# Shaping a minibinder for a Dictyostelium lysozyme

The target is probable GH family 25 lysozyme 4 from Dictyostelium discoideum, possibly a single domain of it. The site spans helices, strands and loops, with a mix of nonpolar, polar and charged residues.

Target sequence: FSGVDISQGSSVGDFQCMLNQGFEFAIIRGYMETGQVDPEVVNSIACAREAGVEYVDTYLFPCFNCGNPQDQGPALVNYLSGYNANYGMVWLDIESSDWSGDQSANVAFFEGLISGLQSVGAHIGVYTSASQWIPIMGGYTGGSEFPLWYANWDGVQSFDDFSAFGGWSTPAIKQYNDGGSNCGVGYDFNWYPN

Starting 94-residue minibinder: QVNFFSLSSFDLMMAMAFYLEKYGDEVVASGDPEAIELYEKYRAYANAGVNEEPGDELIENFIELLRRMSPEERENLARDFERELRRFRRRRRQ

The predicted pose of the binder on its target:
């Protein structure tokens, strides 16, 4: 199964173009590193569903510098519920140099994100890569109870490249490339086995 | 361009993880005992939940590996790492 992830507001036509390319799922940004729900997320989810995308998730890019990890998940989930948005998973996007050099503090922040999402009944996954997770979290394995969406941009639709990290021995989704642009918005490329 | 010898410990850890994740097969195939040992210790650290002390040791070993690289090898690695960082920045959106 192939799919896209997007961080721009997208139309029904954009998703129809993606379906015609053979993409079958979409993961749409719902929360921005600025500490705000993405203002486009409700419309993009609705457009994906109207176009016929069967599997629609959202992702949360944390605002580390906001200092309120327990609030960010509920802000997103309650906003989506208020509009009756039809989505599945919330993926926590763990990346970037905005995190601190103090791995113990980073772990506490991550656990606050998890606790916040659990408090509103979200179905949680983690998006990361070893090259991002290890500097941020060190040897912490507490994320491994959640499905892993990992990035490795080798262009190959396979898990054969996966090396265990963070306590994950099996990934759920691979982001295998970036730079999709032929459907009116930028998107990245994702895959999981049939 | 990235200068590895002026990076913070956090940025060095990120560069090391990038290098070993991207080029781990080449490291094993190289036959370089010190590089292979670094890779094996990194894999144990990455998967086993090892404490802070092994992380510092890994960084020191990575610095020694960087010193053994030719200037050309370091330049190539720096370009790859900068490309990786720019790809992540493009995804984020401002």
């Amino acid at each position: 199964f192939s799919g896209v992830d997007i961080s721009q507001g997208s139309s029904v036509g954009d998703f129809q173009c993606m379906l015609n390319q053979g993409f079958e799922f979409a993961i749409i940004r719902g929360y921005m590193e600025t500490g705000q729900v993405d203002p486009e997320v409700v419309n993009s989810i609705a457009c994906a569903r109207e176009a016929g995308v069967e599997y629609v998730d959202t992702y949360l890019f944390p605002c580390f510098n906001c200092g309120n990890p327990q609030d960010q998940g509920p802000a997103l989930v309650n906003y989506l519920s208020g509009y009756n948005a039809n989505y599945g998973m919330v993926w926590l996007d763990i990346e970037s140099s905005d995190w601190s050099g103090d791995q113990s503090a980073n772990v506490a922040f991550f656990e606050g994100l998890i606790s916040g999402l659990q408090s509103v009944g979200a179905h949680i996954g983690v998006y990361t890569s070893a090259s991002q997770w290890i500097p941020i979290m060190g040897g912490y394995t507490g994320g491994s109870e959640f499905p892993l969406w990992y990035a490795n941009w080798d262009g190959v639709q396979s898990f054969d490249d996966f090396s265990a990290f963070g306590g994950w021995s099996t990934p759920a989704i691979k982001q295998y490339n970036d730079g999709g642009s032929n459907c009116g918005v930028g998107y990245d490329f994702n895959w999981y086995p049939n | 361009q990235v200068n590895f010898f002026s990076l913070s410990s956090f940025d060095l850890m990120m560069a090391m993880a990038f290098y070993l994740e991207k080029y781990g097969d080449e490291v094993v195939a190289s036959g370089d005992p010190e590089a292979i040992e670094l890779y094996e210790k990194y894999r144990a650290y990455a998967n086993a939940g090892v404490n802070e002390e092994p992380g510092d040791e890994l960084i020191e070993n990575f610095i020694e590996l960087l010193r053994r690289m030719s200037p050309e090898e370091r330049e190539n690695l720096a370009r790859d790492f900068e490309r990786e960082l720019r790809r992540f920045r493009r995804r984020r959106r401002q």

All structures and binding effects here are computed predictions rather than laboratory measurements. Each step modifies the running best and is compared with it.

## 1. What does F18Y+A46M+V50N do?

It comes out far behind in the prediction and is dropped. Binder Ala46, in helix 2, originally nestles against target Ile134, while binder Phe18 and Val50 only graze the surface. Methionine may be too bulky at 46, but the variant cannot be placed reliably, so the cause is uncertain.

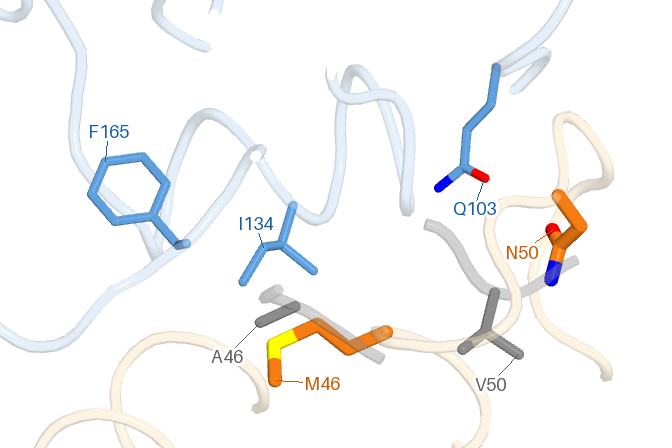
A46M and V50N near target Gln103, Ile134 and Phe165, with old side chains gray, new ones orange and target residues blue. Only one of the repeated predictions is pictured each time, with dashes for its possible hydrogen bonds; the text follows the consensus of the predictions, so the two can differ.

## 2. How does F88R fare?

It is expected to enhance affinity greatly and becomes the running best. In binder helix 4, Phe88 lies against target Glu95 and Trp153. Arginine keeps the tryptophan contact, forms a salt bridge with Glu95 and hydrogen-bonds to target Ser129. A positive charge plausibly suits the acidic neighbor.

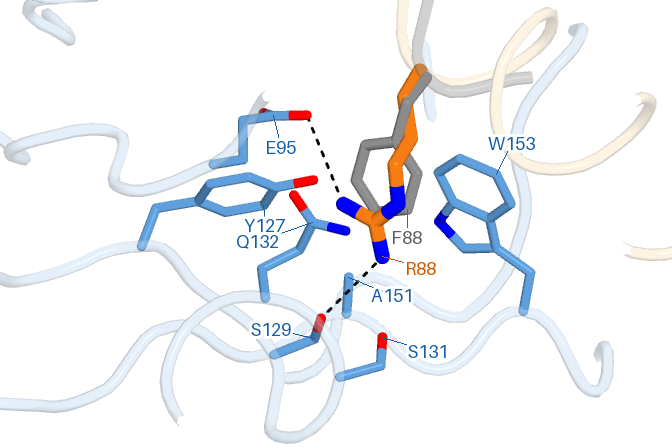
F88R beside target Glu95, Ser129 and Trp153.

## 3. What follows from E21D+E26K+N51D?

The variant is inferior by the score and is discarded. In helix 1, binder Asp21 stays against target Ala130 and Ser131 and adds a hydrogen bond, while positions 26 and 51 make no lasting contact. Binder Arg88 loses its bond to target Ser129, but no single substitution can be blamed.

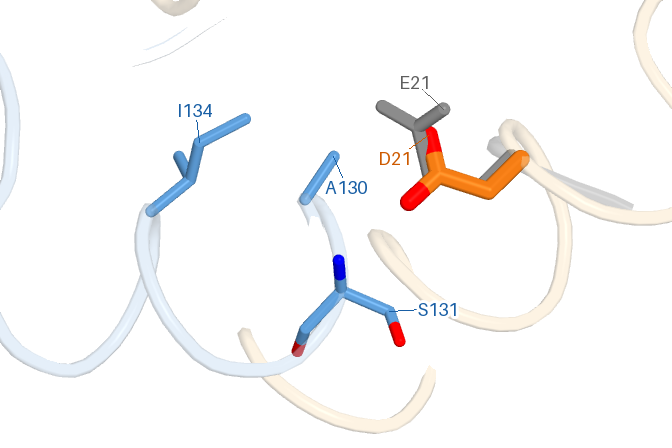
E21D near target Ala130 and Ser131.

## 4. Does M13F matter?

The prediction hardly moves, so methionine stays. Either side chain in binder helix 1 rests on target Pro135, suggesting that both supply adequate nonpolar surface.

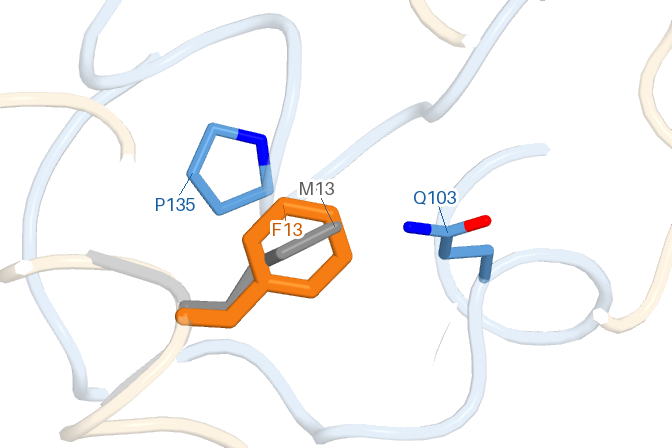
M13F with target Gln103 and Pro135.

## 5. What about A48S+E52D+R88F?

It comes out about level and is not kept. Binder positions 48 and 52 have little contact before or after. Restoring phenylalanine at 88 removes the salt bridge to target Glu95, while binder helix 2 gains contacts with target Phe165. These might compensate, though the contrast with step 2 is not clearly explained.

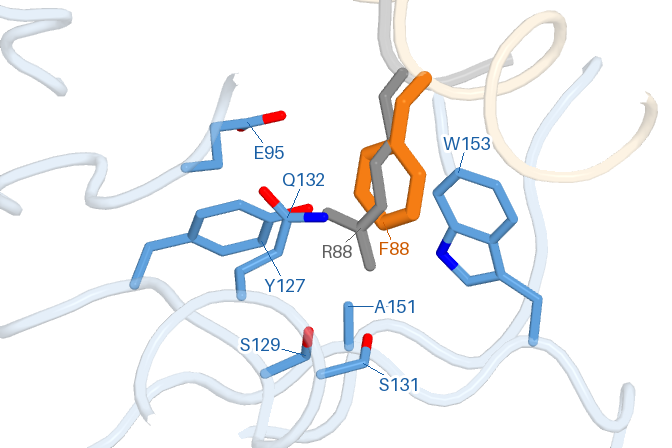
R88F among target Glu95, Ser129 and Trp153.

## 6. Where does P54L+E84F lead?

The pair comes out far ahead in the prediction and is carried forward. Binder position 84, in helix 4, trades contact with target Trp153 for Ser131, and position 54 loses touch with target Gln103. Binder Met13 and Ala17 now reach target Ile134. Replacing proline may reshape helix 3, and removing a negative charge may suit the site's acidic residues, but neither effect is isolated.

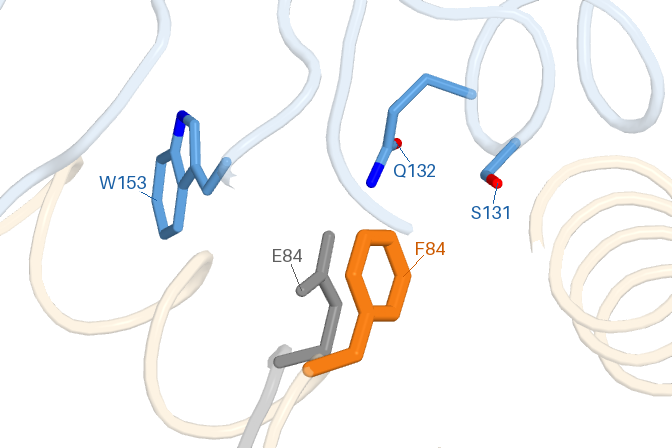
E84F near target Ser131, Gln132 and Trp153.

## 7. How does R43T+R87F compare?

It is expected to reduce affinity, so both arginines remain. Threonine in binder helix 2 no longer reaches target Ser163. Phenylalanine in helix 4 still meets target Trp153 but cannot reproduce arginine's hydrogen bond to target Asn177 or salt bridge to Asp178. Either substitution could be responsible.

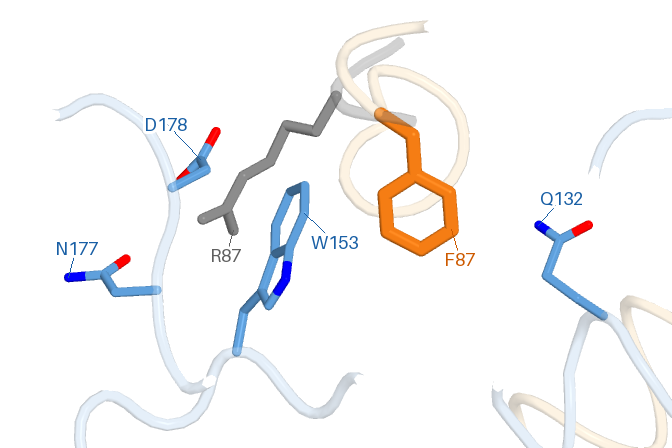
R87F beside target Trp153, Asn177 and Asp178.

## 8. What happens with R88F alone?

Predicted affinity is essentially unchanged, and arginine is retained. In the running best, binder Arg88 touches target Trp153 and hydrogen-bonds to Tyr127, without its earlier salt bridge. Phenylalanine instead leans on target Glu95, Ser96 and Gln132. Arginine's advantage seems to depend on the surrounding design.

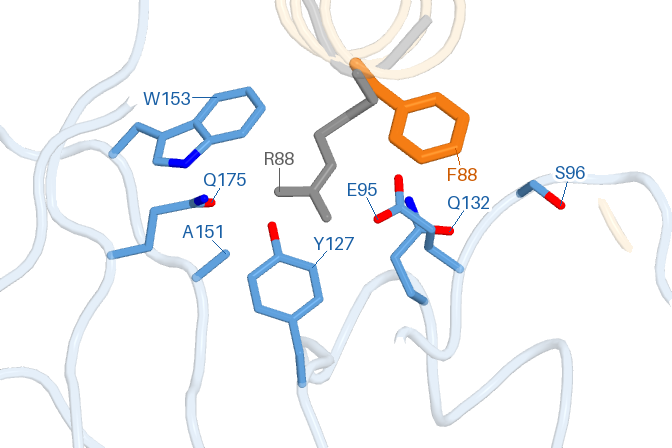
R88F with target Glu95, Ser96, Tyr127 and Trp153.

## 9. Does N47Q change anything?

The two designs are about equal by the score, and asparagine stays. Binder Asn47, in helix 2, hydrogen-bonds to the target backbone from Ala164 through Gly167. The longer glutamine keeps the Gly167 bond and lies against Ala164 and Phe165, which may be enough.

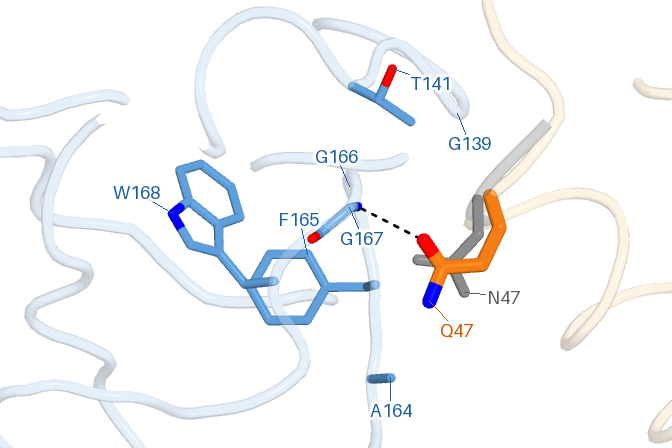
N47Q along target Ala164 through Trp168.

## 10. What is the effect of N47L+R90Y+Q94E?

It is expected to reduce affinity sharply and is set aside. Leucine at binder position 47 has no amide to bond with the target backbone. Binder Tyr90 exchanges a salt bridge with target Asp178 for hydrogen bonds to target Gly186 and Tyr187, and terminal Glu94 pairs with target Arg29. Losing the amide and shifting toward negative charge are both plausible costs.

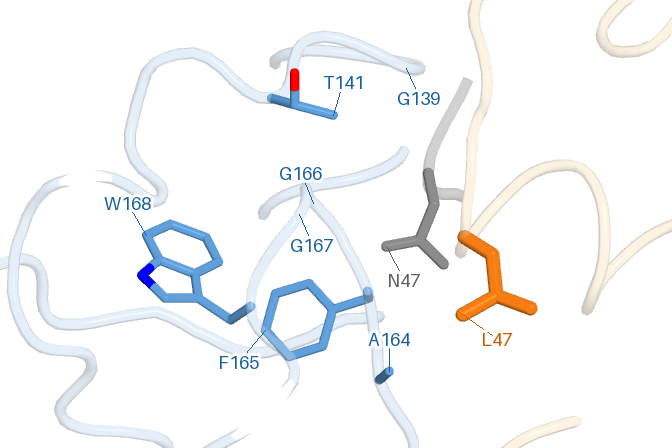
N47L beside target Ala164, Phe165, Gly166 and Gly167.

## 11. How does Y42I+R91K+R93Y turn out?

It falls behind in the prediction and is not adopted. Binder position 42 loses contact with target Ile134, and position 93 stays unengaged. In the binder's tail, Arg91 forms salt bridges with target Asp5, Asp93, Glu95 and Asp188, whereas lysine retains only the Glu95 bridge. Arginine's broad charged group may span these acids better, although that change is not tested alone.

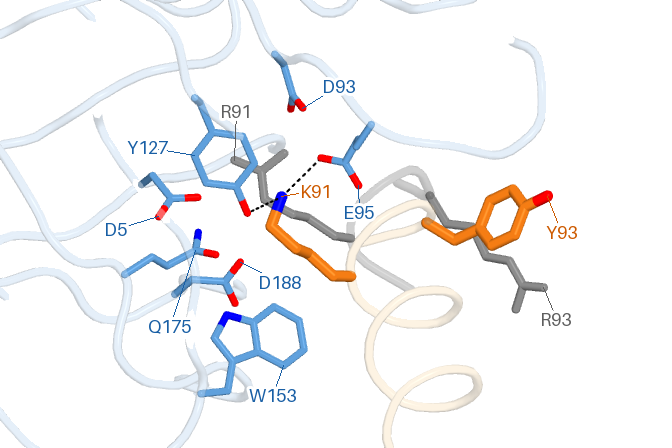
R91K and R93Y near target Asp5, Asp93, Glu95 and Asp188.

## 12. What comes of S6E+E52D+Q94R?

Slightly superior by the score, it becomes the running best. Binder Gln94 only brushes the target, but arginine forms salt bridges with target Glu33 and Asp98 and rests on Phe61. The tail rearranges, with binder Arg91 giving up target Asp5 and Asp93. Binder Glu6 and Asp52 make little or no contact, so the small gain may arise in the tail, though the substitutions cannot be separated.

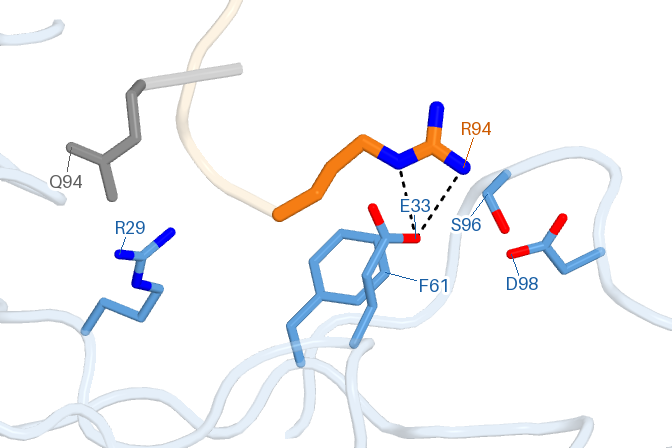
Q94R near target Glu33, Phe61 and Asp98, with the old binder laid onto the new pose.

## 13. What does F84R bring?

It comes out behind in the prediction, so phenylalanine stays. Binder Phe84 now just skims target Ser131 and Gln132. Arginine reaches target Trp153, while binder Arg88 shifts off that ring, suggesting that the neighboring arginines compete.

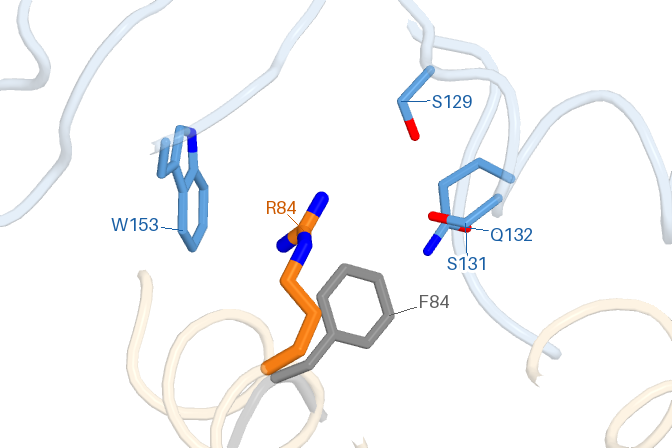
F84R with target Ser131, Gln132 and Trp153.

## 14. How does A46T+R92H perform?

Expected affinity is about the same, and neither substitution is kept. Binder Thr46 preserves alanine's backbone hydrogen bond to target Gly166 and adds contact with Ile134. In the tail, binder His92 keeps a backbone bond to target Ser7 but loses those to Gln8 and Arg29. The gains and losses may balance.

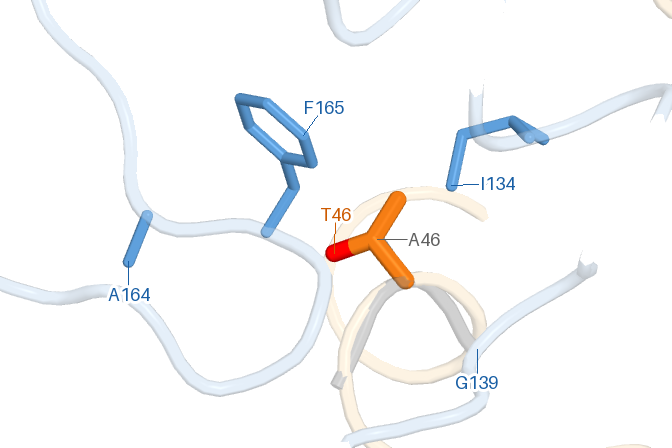
A46T near target Ile134 and Phe165.

## What does this target want from a binder?

The overall best is the design from step 12, which carries S6E+E52D+P54L+E84F+F88R+Q94R. It is far ahead of the start in the prediction, with a confidently modelled interface.

Final sequence: QVNFFELSSFDLMMAMAFYLEKYGDEVVASGDPEAIELYEKYRAYANAGVNDELGDELIENFIELLRRMSPEERENLARDFERFLRRRRRRRRR

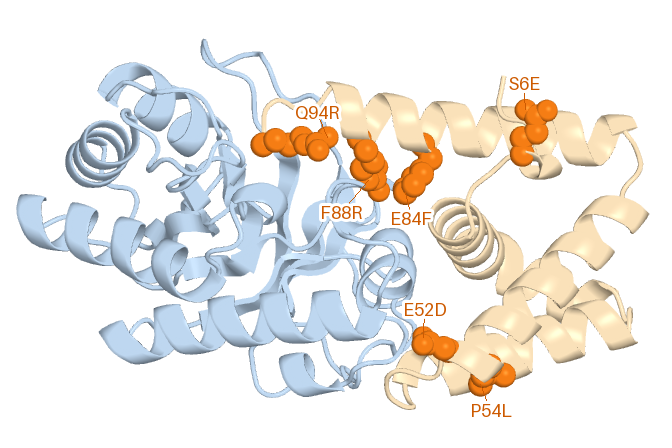
The final complex, with the target pale blue, the binder pale orange and side chains that differ from the start as orange spheres.

The predictions favor nonpolar cover for target Ile134, Pro135 and Ile136, supplied by binder Phe10, Met13, Met14, Ala17 and Tyr42, with phenylalanine also tolerated at 13. Against the target loop from Ala164 to Gly167, they favor a small residue at binder position 46 and an amide at 47. Binder Leu54 and Phe84 are favored as a pair.

The target's acidic residues are matched by binder arginines: Arg87 meets Asp178, Arg91 meets Asp188, Arg93 now engages Asp5, Asp93 and Glu95, and Arg94 meets Glu33 and Asp98. Arginine at 88 helps greatly at first but later proves interchangeable with phenylalanine.

Positive charge is not welcome everywhere, since arginine at 84 is disfavored. With less certainty, because each comes with other substitutions, the predictions also argue against methionine at 46, leucine at 47 and replacing the arginines at 87, 90 or 91.